User: The target is an ISAs1 family transposase from Alteromonadales, possibly a single domain: MNGLTLLDHISIIREHRQEWKVTHKLPEILFLAITATIAGAEGWDEISDFGEDNIEWLRKFSDYENGIPSYHTIARVFSAMNPKEFQKAFIAWMNDC

The starting design is a 63-residue minibinder: LPLFSLREFAKAIVKIKELVLRALAEAGDEEAMRAVREALRELKRWMRENLGIDDDDDDDDDQ

Backbone model:
């Protein structure tokens, strides 16, 4: 019976995957994670901290209307994202620069 | 603020995907891990072909 509890947790994670689209835009989350990692962040919590410490700079590039997501949200978004869509978002962003 | 290079950007993406693989391993989701690894391989190939990173191994020659 103990294995069923793990499956329940996985199922819950799957259902929460789409809520991030309403609160934080995918390009904003991608830009945050990438710039924080270039600056030396080494985990989801350090990425979120970088965002809060540098939100005025980040807002020069996008609105960040709802602020910086929690580290749980950042990890969940990246874990649920289609890996090929991640590559497409990267290419599209570079073309807009 | 200075613009970062495409190589710095590519390294950041690789590090983020490693964080994703670690989280998926804790959840035991082997199908998702396989998809991320495959996308990472494709991304590295794209970077070699489009950004000129040559470390090269070369060769692939596929001959």
């Amino acid at each position: 019976m103990n294995g069923l509890t793990l499956l329940d947790h996985i199922s819950i994670i799957r259902e929460h995957r789409q809520e991030w689209k309403v609160t934080h835009k995918l390009p904003e989350i991608l830009f945050l994670a990438i710039t924080a990692t270039i600056a030396g962040a080494e985990g989801w919590d350090e990425i979120s901290d970088f965002g809060e410490d540098n939100i005025e700079w980040l807002r020069k590039f996008s609105d960040y209307e709802n602020g910086i997501p929690s580290y749980h949200t950042i990890a969940r978004v990246f874990s649920a994202m289609n890996p090929k869509e991640f590559q497409k978002a990267f290419i599209a962003w570079m073309n807009d620069c | 603020l200075p613009l970062f290079s495409l190589r710095e950007f590519a390294k950041a993406i690789v590090k983020i995907k490693e964080l994703v693989l670690r989280a998926l391993a804790e959840a035991g989701d082997e199908e998702a891990m396989r998809a991320v690894r495959e996308a990472l391989r494709e991304l590295k190939r794209w970077m070699r072909e489009n950004l000129g990173i040559d470390d090269d191994d070369d060769d692939d020659d596929d001959q």

Where does it sit?

Reply: It lies against a mostly helical, hydrophobic surface. Binder helix 1 covers target I34, I38, W44, F78, F86 and F90, while helix 2 meets target P83, Q87 and I91. All structures and effects here are computed, and none is confirmed by experiment.

User: What does I16Y do in binder helix 1?

Reply: It is predicted to be harmful. I16 nestles against target A33, I34 and F78, whereas the mutant cannot be placed reliably. Tyrosine is probably too bulky for that spot. The starting design remains the running best.

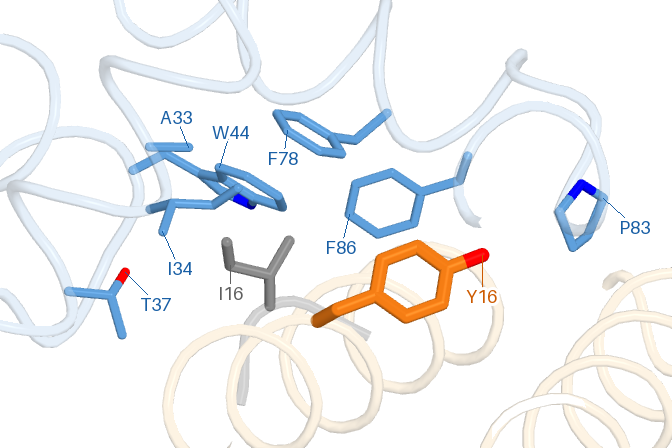
I16Y laid onto the earlier pose near target A33, I34 and F78, with the old side chain gray, the new one orange and target residues blue. The close-ups each come from a single predicted structure, whose polar contacts are dashed; only those that persist from model to model count as bonds in the text.

User: What about A23E with A35E?

Reply: The modelled interface improves, and both are kept. In helix 1, A23 only grazes target S79, but E23 reaches target W44 and A75 and hydrogen-bonds to the tryptophan. Position 35 in helix 2 hardly meets target P83 either way. E23 looks the likelier contributor, though the pair is not separated.

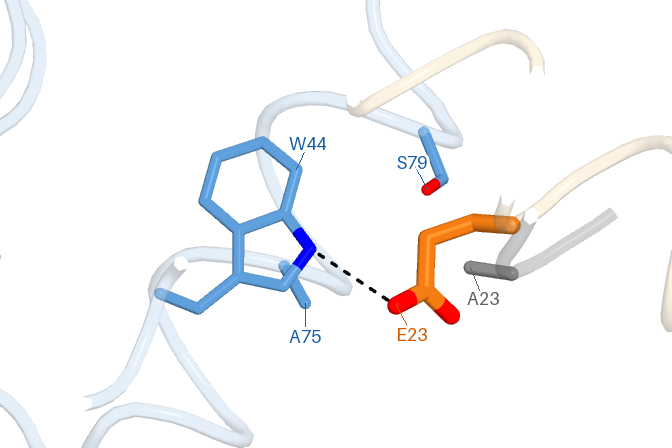
A23E beside target W44, A75 and S79.

User: And F4I, V36Y, E42T and W46Y together?

Reply: Predicted affinity decreases, so all are dropped. Binder positions 4, 36 and 42 stay near target I38, P83 and Q87, respectively. In helix 2, Y46 keeps target I91 but trades M94 for a hydrogen bond to N95, and binder E38 loses its salt bridge to target K84. No single mutation can be blamed.

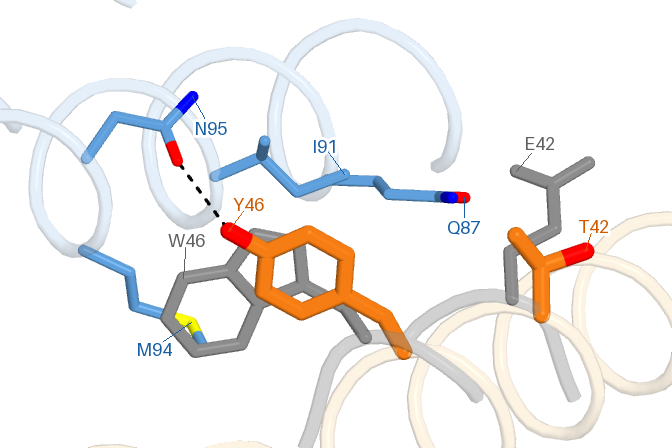
W46Y and E42T with target Q87, I91, M94 and N95.

User: How does K15R with E38D fare?

Reply: The predicted effect is neutral, and the running best stands. Either long basic side chain at helix 1 position 15 lies against target T37. The shorter D38 in helix 2 gives up the salt bridge to target K84, perhaps offset by new contacts from binder A10 and A39 to target F90 and K84.

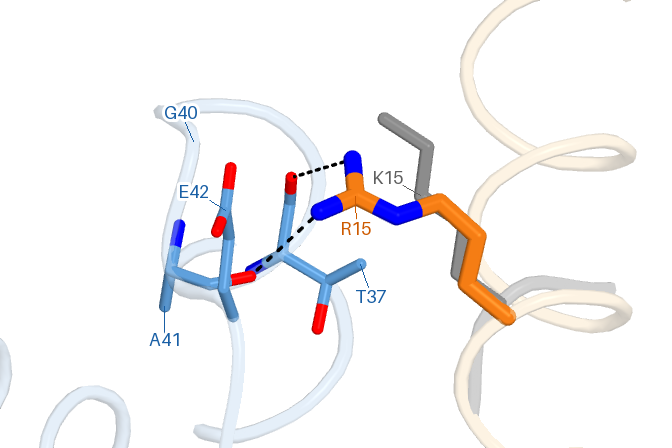
K15R near target T37, G40, A41 and E42.

User: What happens with W46F?

Reply: It is predicted to be harmless, but is not kept. Binder W46 touches target I91 and M94, while the smaller ring reaches only I91. That suggests the extra reach to M94 matters little.

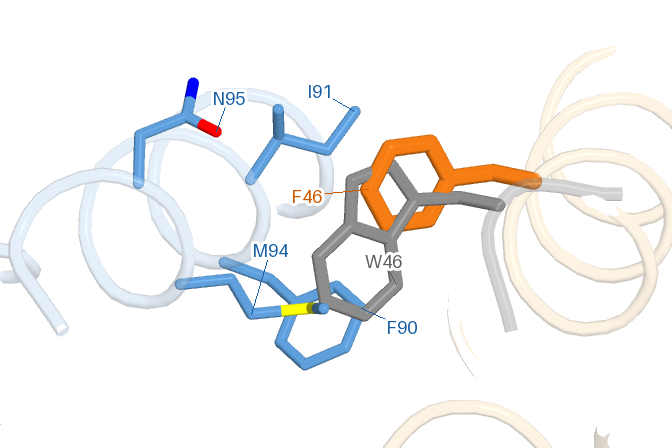
W46F with target F90, I91, M94 and N95.

User: And L1S, at the binder's N terminus?

Reply: Predicted affinity increases, making this mutant the running best. Leucine in this loop rests on target F61, whereas the small, polar serine just brushes target M1. Far away, binder L43 gains contact with target Q87, but the local contacts do not explain the gain.

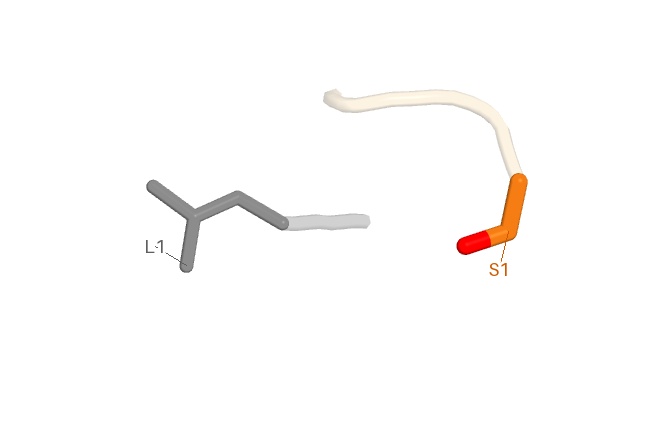
L1S, with the old binder laid onto the new pose.

User: What about nearby L3M?

Reply: The modelled interface is about as good as before, so L3 stays. At the start of helix 1, both side chains lean on target W57, consistent with their similar size and hydrophobicity.

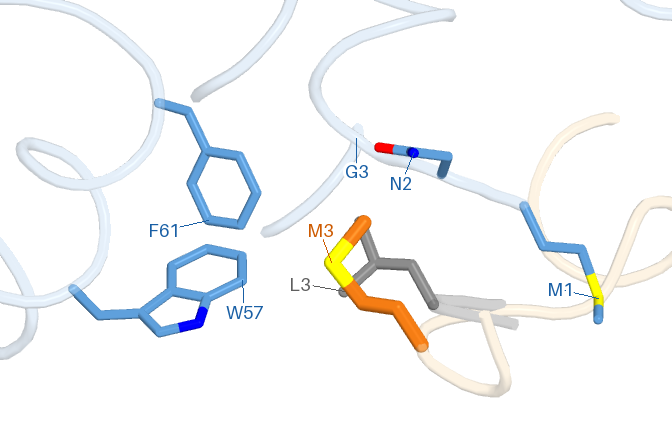
L3M near target M1, W57 and F61.

User: What does F9R do?

Reply: The predicted effect is negative, and the mutant is discarded. From helix 1, F9 sits among target L6, I34, I38, F90, W93 and M94. Arginine retains only W93 and M94, and its charge probably suits this oily hollow poorly.

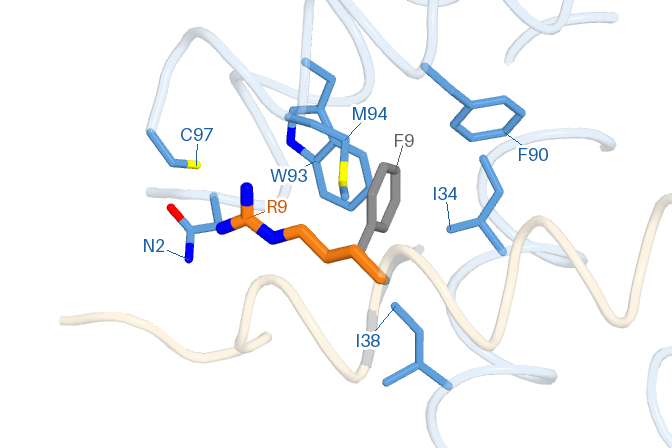
F9R among target I34, I38, F90, W93 and M94.

User: And V36L in helix 2?

Reply: The modelled interface deteriorates, so V36 stays. Both residues touch target P83, but with leucine, binder A39 loses P83, K17 swaps its hydrogen bond from the P83 backbone to target Q87, and binder L43 leaves Q87. The longer side chain may nudge helix 2 away.

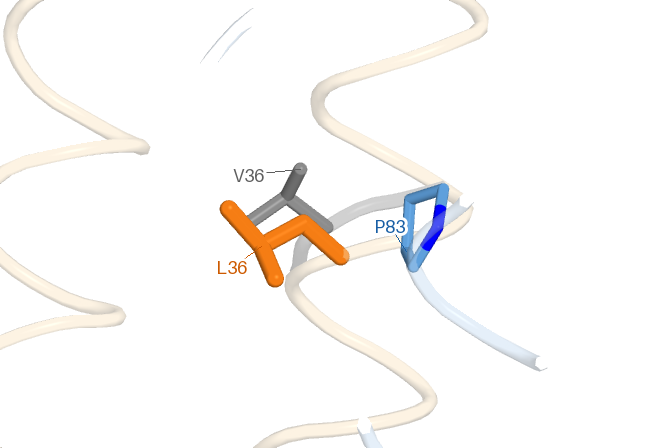
V36L beside target P83.

User: How does E23F fare?

Reply: Predicted affinity decreases sharply, and E23 is retained. The glutamate lies against target W44 and A75, while this mutant has no dependable placement. Phenylalanine cannot replace the hydrogen bond to W44, and its rigid ring may also crowd the site.

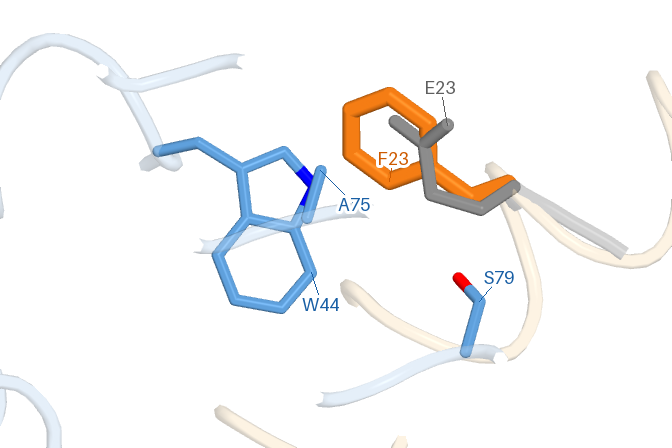
E23F laid onto the earlier pose near target W44, A75 and S79.

User: What about K17F in helix 1?

Reply: It is predicted to be helpful and joins the running best. K17 hydrogen-bonds to the backbone of target P83 and touches Q87. The phenylalanine instead settles against target P83 and F86, and binder W46 gains a hydrogen bond to target N95. A nonpolar ring plausibly matches proline and phenylalanine better than a charged amine does.

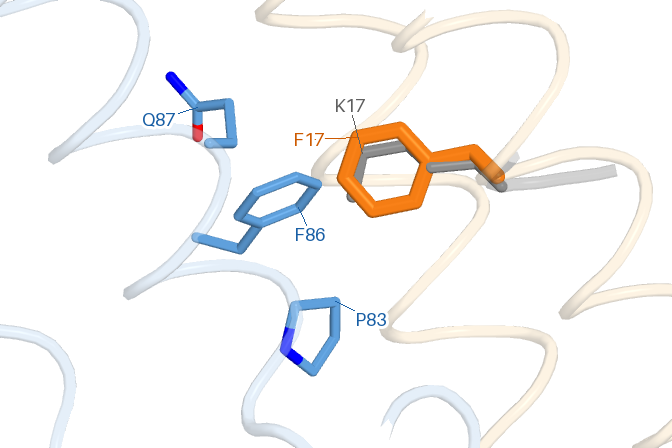
K17F with target P83, F86 and Q87.

User: And L6K with F9A, in the same helix?

Reply: The predicted effect is positive, and both carry forward. Binder L6 touches target W93, M94 and C97. Lysine keeps M94 and C97 and adds hydrogen bonds to their backbones, where carbonyls near a helix end can welcome an amine. Binder A9 loses target L6 and I34 but still meets F90, W93 and M94. The new bonds may outweigh the lost ring, or alanine may allow a closer fit; this mutant cannot tell us which.

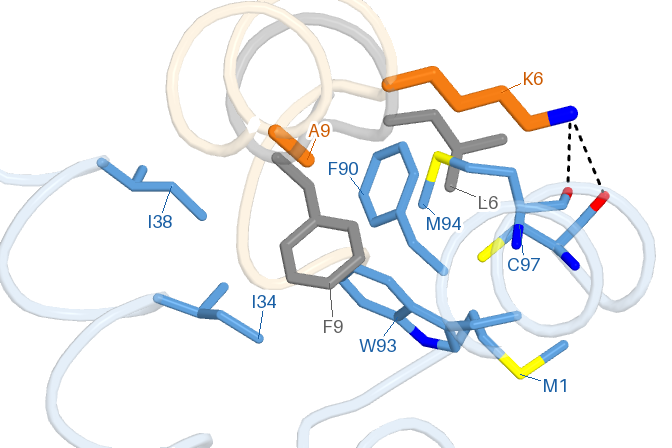
F9A and L6K near target F90, W93, M94 and C97.

User: What happens with F4P, A9V, I13M and I16Y?

Reply: This set is predicted to be very harmful and is dropped. In the running best, these helix 1 positions cover a patch including target I34, I38, F78 and F90, but the mutant's position is uncertain. I16Y is a suspect, being unfavorable alone, though proline may also distort the helix and the other changes may add crowding.

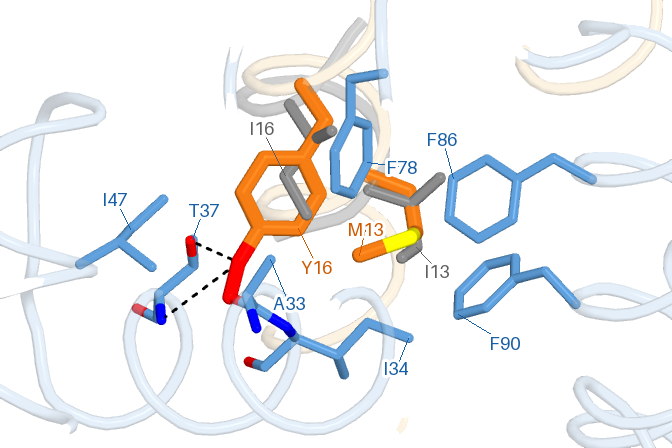
I16Y and I13M with target A33, I34, F78, F86 and F90.

User: How about A9H with F17Y?

Reply: The modelled interface deteriorates greatly, so neither is kept. Binder H9 holds target F90 and W93 but exchanges M94 for I38. Binder Y17 stays on target F86 and hydrogen-bonds to the P83 backbone, giving up packing against P83 and Q87. Both put polar groups on largely nonpolar surfaces, a possible cost that cannot be divided between them.

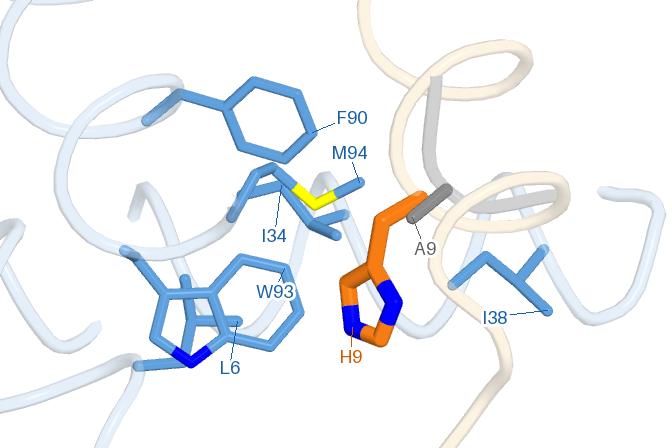
A9H among target I38, F90, W93 and M94.

User: What does W46Q do?

Reply: Predicted affinity is essentially unchanged, and W46 stays. Like phenylalanine, glutamine keeps target I91 and loses M94. This binder position apparently does not need an aromatic ring.

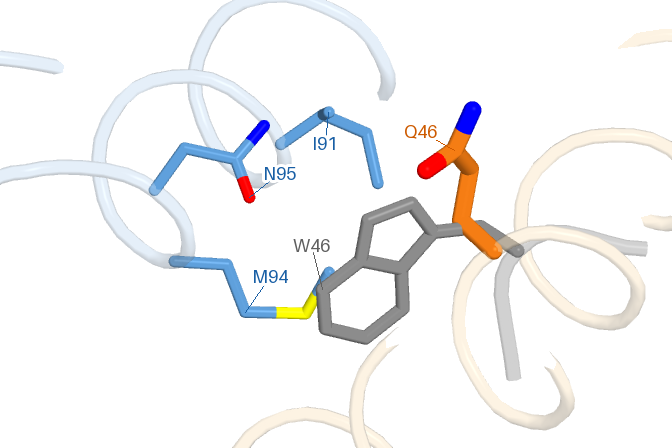
W46Q beside target I91, M94 and N95.

User: And S5M, E8R, I13V and V20T, all in helix 1?

Reply: The modelled interface improves, and this mutant becomes the running best. Binder S5 has no stable partner, whereas M5 reaches target M1. Binder E8 only skims target I38, while R8 hydrogen-bonds to its backbone. Binder V13 keeps target F86 and F90 but loses I34, and binder T20 keeps target F78 but loses W44. The added contacts may outweigh those losses, but credit belongs to the whole set.

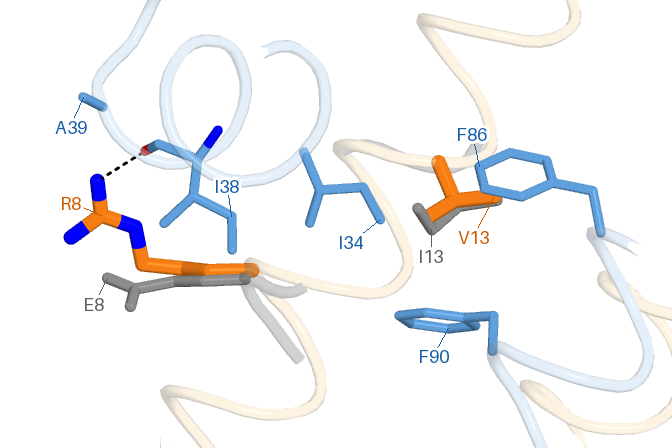
I13V and E8R near target I34, I38, F86 and F90.

User: What about E42I in helix 2?

Reply: It is predicted to make little difference and is not adopted. Isoleucine sits against target Q87, which the glutamate scarcely reaches, but binder E38 loses its salt bridge to target K84. The changes may cancel.

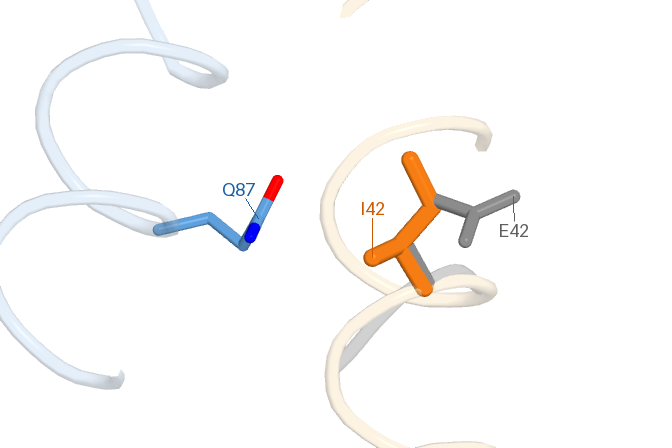
E42I beside target Q87.

User: Which design is best overall?

Reply: It carries L1S, S5M, L6K, E8R, F9A, I13V, K17F, V20T, A23E and A35E. Its interface is confidently modelled and predicted to be far better than the starting one.

Its sequence is: SPLFMKRRAAKAVVKIFELTLRELAEAGDEEAMREVREALRELKRWMRENLGIDDDDDDDDDQ

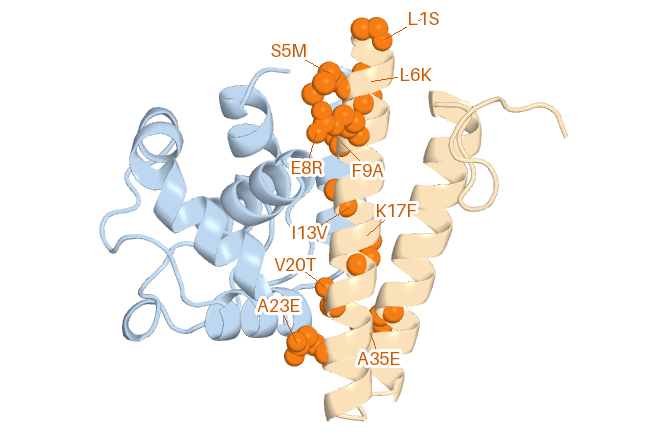
The final complex, with the target pale blue, the binder pale orange and side chains that differ from the start as orange spheres.

User: What does this target want from a binder?

Reply: The predictions favor a helix 1 with a closely fitted nonpolar face: isoleucine at 16 against target A33, I34 and F78, phenylalanine at 17 against target P83 and F86, and compact residues at 9 and 13 over target F90. Around that face, they favor long polar side chains, with binder E23 hydrogen-bonding to target W44, and binder K6 and R8 to the target backbone. Support for these polar residues, and for the smaller ones at 9 and 13, comes largely from combined mutations.

On helix 2, valine is preferred to leucine at 36, beside target P83, while positions 38, 42 and 46 tolerate some change. The predictions argue against tyrosine at binder position 16, phenylalanine at 23, arginine at 9, and histidine at 9 paired with tyrosine at 17.